User: What surface does this nanobody cover on its target, a carrier domain-containing protein from Nocardioidaceae?

Target: MDPRRVRQVAELVELVTGTPAGDVRPEHRFVDDLRVDSLSMIEVLEGFERRLGVRVPDAVTRELVHVGDLVDFLAHQERRTPGA

Starting nanobody: QVQLVESGGGLVQAGDSLRLACAASGITSDFLAMGWFRQAPGKEREYIARIGAAGSFAYYADSVKGRYTISRDNAKNTAYLQMNSLKPEDTANYYCAAKDLGLLRGPPGEYDYWGQGTQVTVSS

Reply: It covers two helices, one bearing Val60, Arg62 and Glu63, the other Asp69, Asp72, Phe73 and His76. Loop residues including Met1, Pro26 and His66 extend the patch. Numbering runs sequentially along each chain, with no antibody scheme. All structures and outcomes here are computed, so experiments could tell a different story.

User: With that nanobody as the current lead, what do A53G and P108D do?

Reply: This candidate is a far poorer predicted binder. In the lead, CDR2's Ala53 touches target His76 and hydrogen-bonds through its backbone to Asp72, while CDR3's Pro108 rests against target Arg62. Both substitutions could loosen their loops, but the candidate has no reliable pose to confirm that.

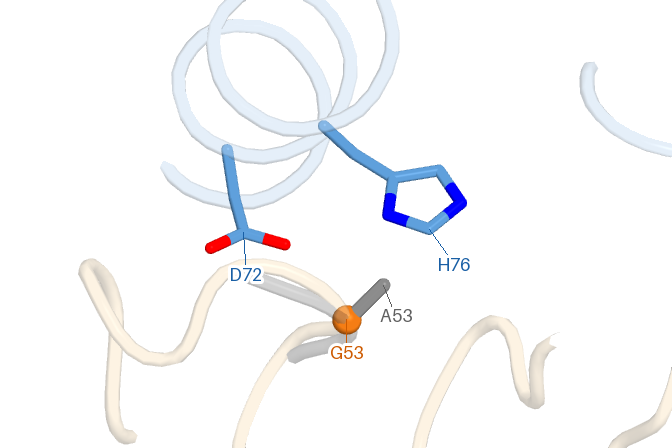
A53G beside target Asp72 and His76, with the old side chain gray, the new one orange and target residues blue. Here and below, any dashes link polar atoms that lie close in one sampled model; some don't hold up in repeat predictions, and the text doesn't count them.

User: What about A53G with F57Q?

Reply: It is also a much poorer predicted binder, with no dependable placement. The lead's Phe57, in CDR2, lies against target Met1, Pro26, Glu27, His66, Gly68 and Asp69. Polar glutamine may replace that broad ring badly, though its effect is mixed with that of A53G.

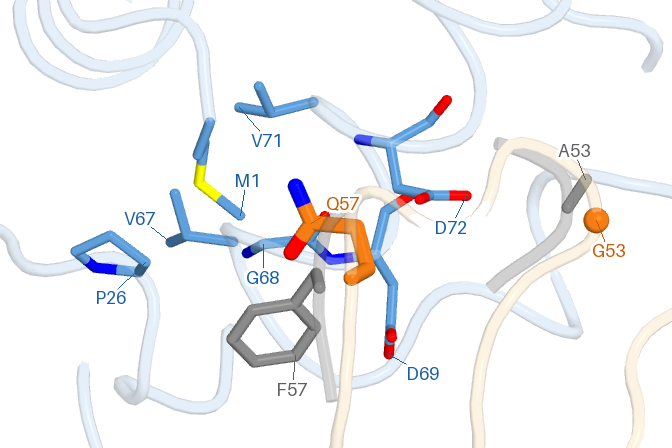
F57Q and A53G laid onto the earlier design's pose, with target Met1, Pro26, Asp69 and Asp72 among the residues drawn.

User: And F57L with L104I?

Reply: The pair makes a far poorer predicted binder. Leucine keeps binder position 57 hydrophobic but lacks the flat ring, and isoleucine reshapes a CDR3 side chain that meets target Ala59 and Val60. The pose is too uncertain to show new contacts, and either substitution could be responsible.

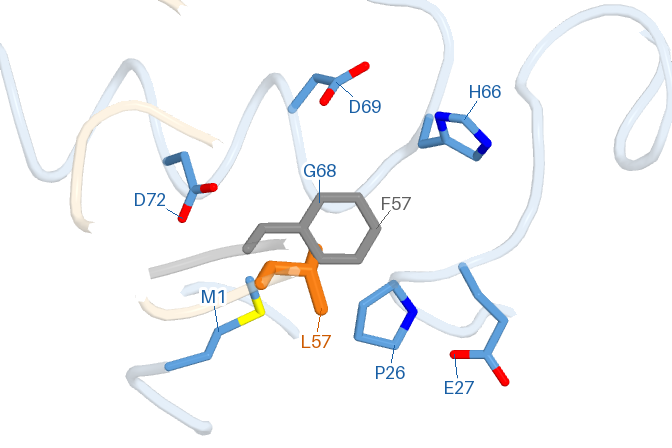
F57L with target Met1, Pro26, His66 and neighboring residues.

User: How do A54S and G109E fare?

Reply: Again the candidate is a much poorer predicted binder, without a trustworthy pose. The lead's Ala54 nestles against target Asp72, Ala75 and His76, and its Gly109 makes a backbone hydrogen bond to target Glu63. Serine might crowd the first site, or glutamate might repel Glu63.

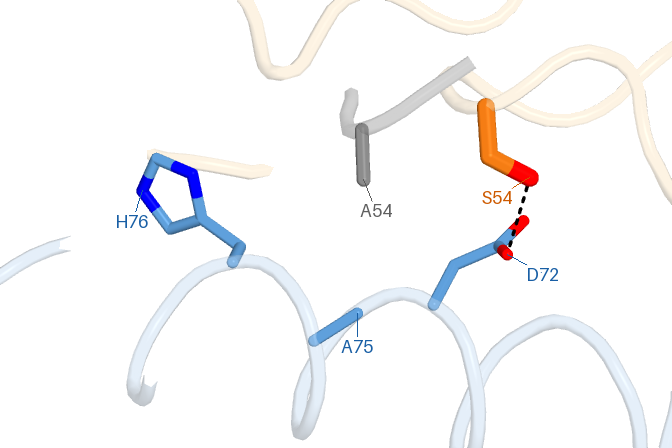
A54S with target Asp72, Ala75 and His76.

User: What happens with T28I and A53G?

Reply: That gives a poorer predicted binder. Binder position 28, in CDR1, has no lasting target contact as either residue. Gly53 keeps the backbone bond to target Asp72 and adds one to His76, but both it and binder Asp30 stop packing against that histidine. The lost packing may matter, though neither substitution appears alone.

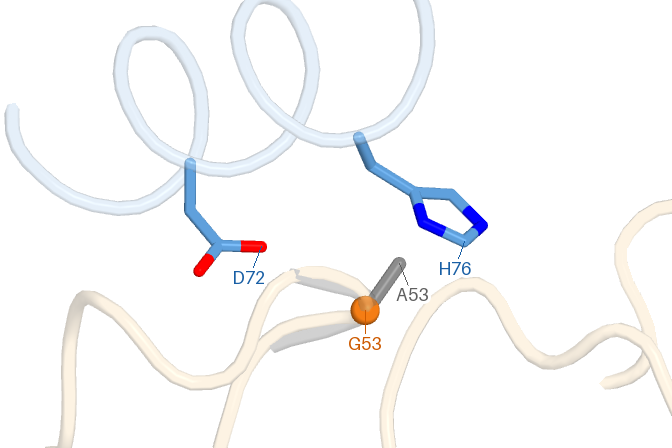
A53G with target Asp72 and His76.

User: And A53L with G106A?

Reply: This is a far poorer predicted binder. Leu53 preserves alanine's contacts with target Asp72 and His76, while CDR3's Ala106 loses glycine's faint touch on target Arg62. Elsewhere, binder Asp30 lets go of target His76, and binder Leu101 leaves target Phe73. Added bulk at either site may displace the loops.

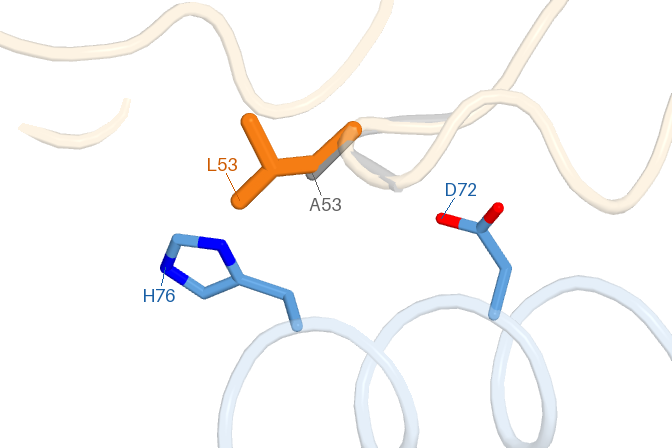
A53L with target Asp72 and His76.

User: What does A33R do?

Reply: It yields a better predicted binder and becomes the current lead. Ala33, in CDR1, makes no sustained contact. Arginine reaches across to form salt bridges with target Glu63 and Asp69 and a hydrogen bond to the Glu63 backbone, so a long hydrogen-bond donor seems to suit this acidic spot. Binder Phe31 also settles against target Val60, Phe73 and His76, while binder Leu32 and Ala53 give up packing contacts.

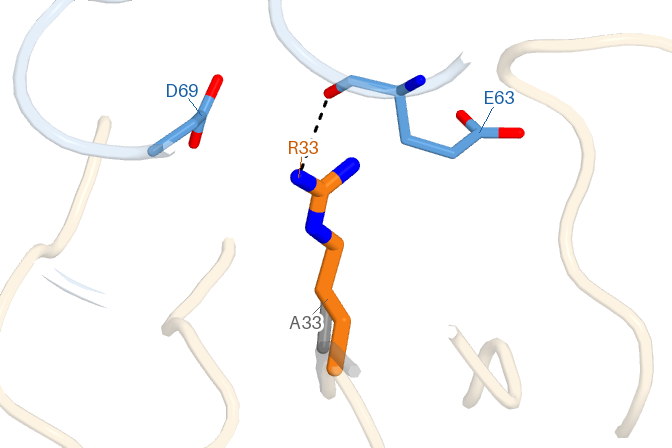
A33R with target Glu63 and Asp69.

User: What if R33Y follows?

Reply: The candidate is an equally good predicted binder, or nearly so, and the lead keeps arginine. Tyrosine loses the salt bridges but packs against target Glu63 and Asp69, hydrogen-bonding to Asp69 and the Glu63 backbone. Binder Phe31 loses its packing as Leu32 and Ala53 regain some. Reach and hydrogen bonding therefore seem more important here than charge.

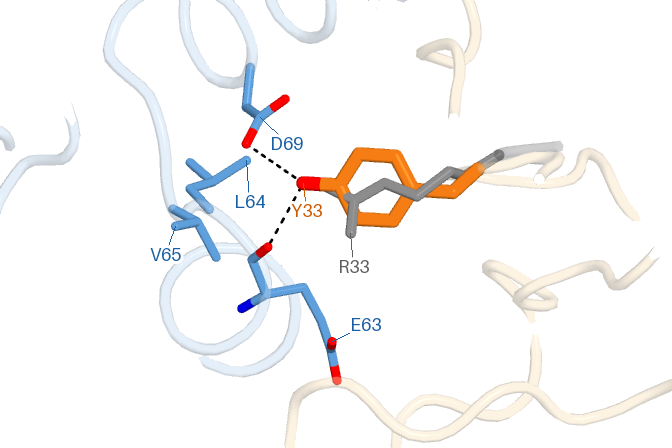
R33Y with target Glu63, Leu64, Val65 and Asp69.

User: How about R105S with G109Y?

Reply: A much poorer predicted binder results. The lead's Arg105, in CDR3, only grazes target Arg62, and serine makes no persistent contact. Tyr109 trades glycine's backbone bond to target Glu63 for a faint touch, and binder Leu104 slips off Arg62. The ring may distort the loop, but this pair cannot establish that.

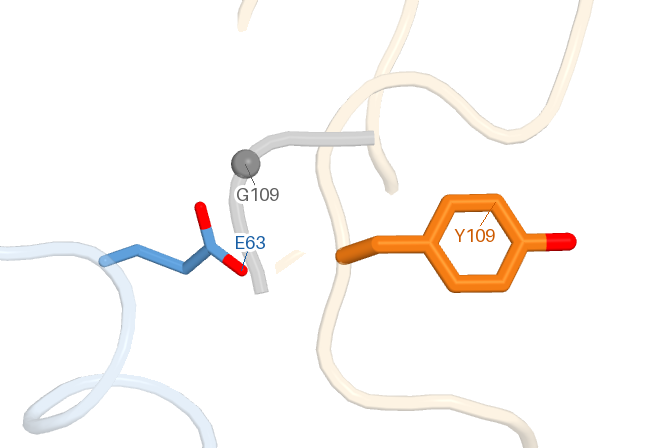
G109Y with target Glu63.

User: And S56D with L104I?

Reply: This candidate is a better predicted binder and takes over as the current lead. In CDR2, Asp56 gives up serine's side-chain hydrogen bond to target Asp72 but keeps the backbone one. It also forms a salt bridge with target Arg5 and packs against Met1, Asp72 and Ala75. Ile104 retains leucine's contacts with target Ala59 and Arg62 while dropping Asp58. The salt bridge is a tempting explanation, but two things change at once.

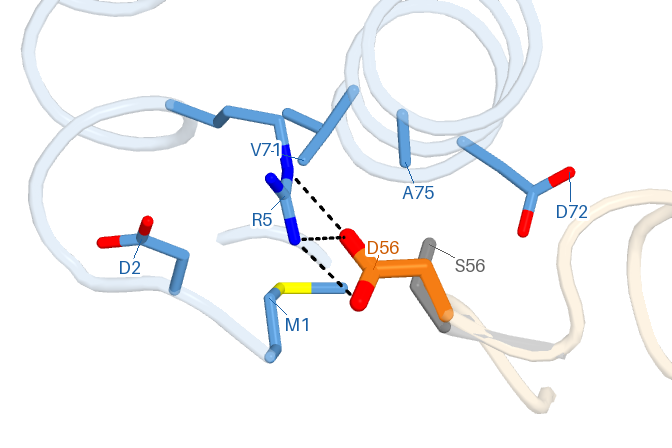
S56D with target Arg5, Asp72 and their neighbors.

User: What is the effect of R50H?

Reply: It makes a poorer predicted binder. Arg50, in CDR2, forms a salt bridge with target Asp69, whereas the shorter, mostly neutral histidine holds no stable contact. Losing that charge pair probably explains the decline, which new packing by binder Phe31 and Phe57 does not offset.

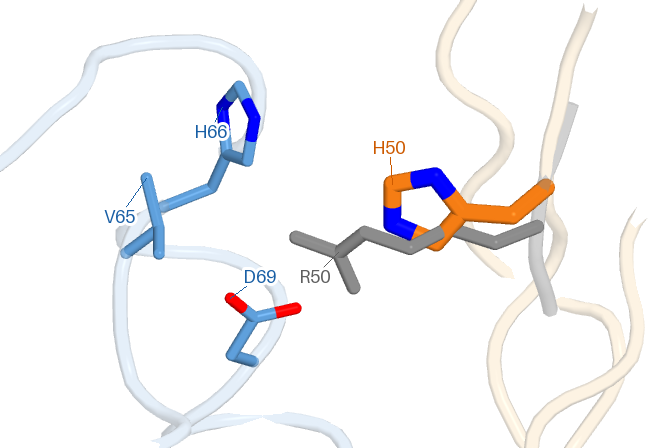
R50H with target Val65, His66 and Asp69.

User: What about reverting with D56S?

Reply: As a predicted binder it is about level with the lead, which keeps Asp56. Serine loses the salt bridge to target Arg5 and recovers its side-chain bond to Asp72. That bridge thus looks dispensable, and L104I is the likelier source of the earlier gain, although its contacts do not show why. This also casts suspicion on F57L in its pairing with L104I.

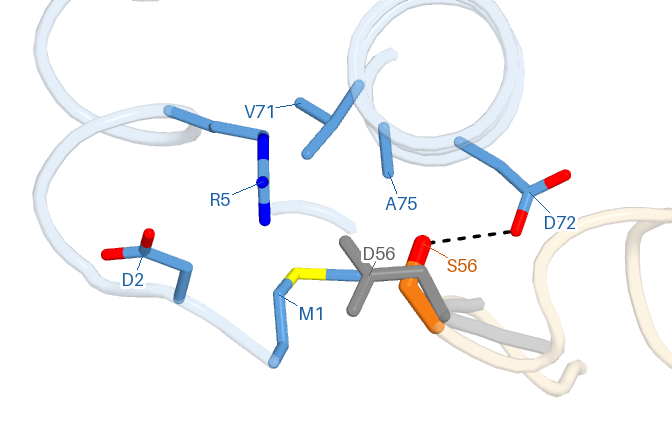
D56S with target Arg5, Asp72 and their neighbors.

User: How does L101Y do?

Reply: It is a far poorer predicted binder. The lead's Leu101, in CDR3, rests on target Glu63. Tyrosine instead lies against target Val60, Phe73 and His76 and hydrogen-bonds to Gln77, while binder Phe31 loses Val60 and Phe73. The two rings appear to compete for one patch, so the new contacts may cost more than they bring.

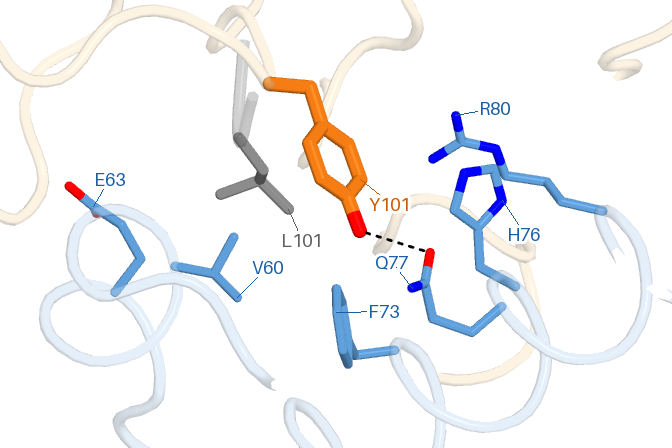
L101Y with target Val60, Phe73, His76, Gln77 and nearby residues.

User: And F57Y with P108L?

Reply: Together they give a much poorer predicted binder. Tyr57 keeps most of phenylalanine's contacts, losing target Glu27 but adding Asp72 packing and a hydrogen bond to His66. Leu108 still meets target Arg62 and also reaches Glu63. Binder Asp56 loses its bridge to target Arg5. These contacts do not explain so large a drop, and either the added hydroxyl or the loss of proline's rigidity could contribute.

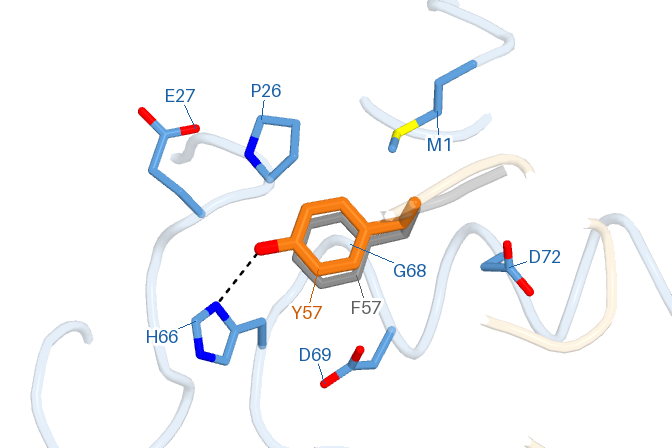
F57Y with target Met1, Pro26, Glu27, His66 and neighboring residues.

User: What does D30Y change?

Reply: The candidate is a comparable predicted binder, so the lead stands. Asp30, in CDR1, forms a salt bridge with target Arg80 and both side-chain and backbone hydrogen bonds with His76. Tyrosine keeps only the backbone bond, while binder Asp56 gains a bridge to target Arg79. The acidic side chain at position 30 seems replaceable.

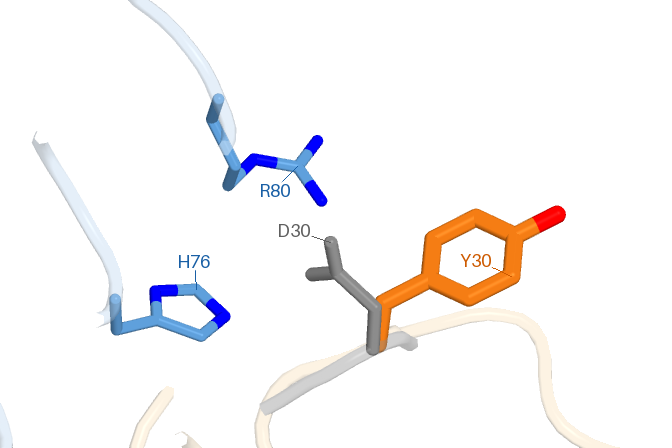
D30Y with target His76 and Arg80.

User: And R105S by itself?

Reply: It is neither a better nor a poorer predicted binder to any clear degree, and the lead is unchanged. Arginine and serine both merely brush target Arg62. That points to G109Y as the costly half of the earlier pair, although the lead differs somewhat between the two comparisons.

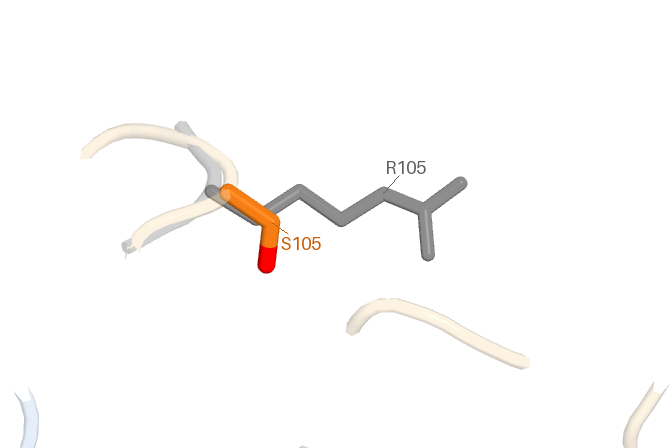
R105S, with no target residue close enough to be drawn.

User: Which design comes out best overall?

Reply: The one carrying A33R, S56D and L104I. It is a far better predicted binder than the starting nanobody, and its interface is modelled with confidence.

Final nanobody: QVQLVESGGGLVQAGDSLRLACAASGITSDFLRMGWFRQAPGKEREYIARIGAAGDFAYYADSVKGRYTISRDNAKNTAYLQMNSLKPEDTANYYCAAKDLGLIRGPPGEYDYWGQGTQVTVSS

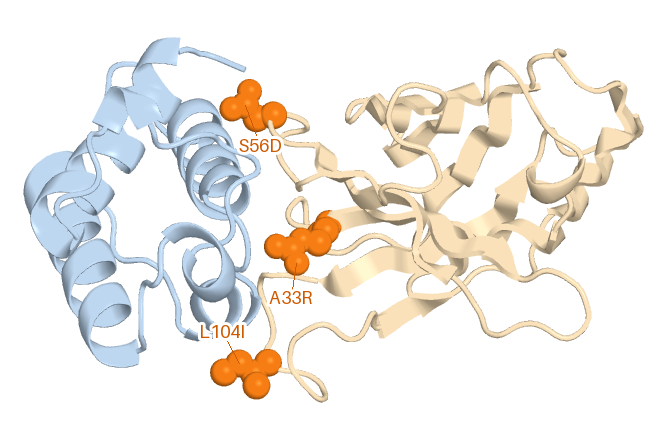
The final complex, with the target pale blue, the binder pale orange and side chains that differ from the start as orange spheres.

User: So what does this target want from a binder?

Reply: The predictions favor long hydrogen-bond donors facing the target's acidic Glu63 and Asp69: arginine or tyrosine at binder position 33, and arginine at 50. Target Asp72 takes backbone hydrogen bonds from binder residues 53 to 57. The favored design keeps alanine at 53 and 54 and phenylalanine at 57, though these are only ever changed alongside another position.

In CDR3, the predictions favor isoleucine at 104 against target Ala59 and Arg62, and leucine at 101, which leaves binder Phe31 room on target Val60 and Phe73. Pro108 and Gly109 look worth keeping, with firmer evidence for the glycine, whose backbone bonds to target Glu63. Binder positions 30, 56 and 105 tolerate the alternatives tried.

The substitutions to avoid are histidine at 50, tyrosine at 101 and probably bulky side chains at 109, since each comes with weaker predicted binding and the loss of an existing contact.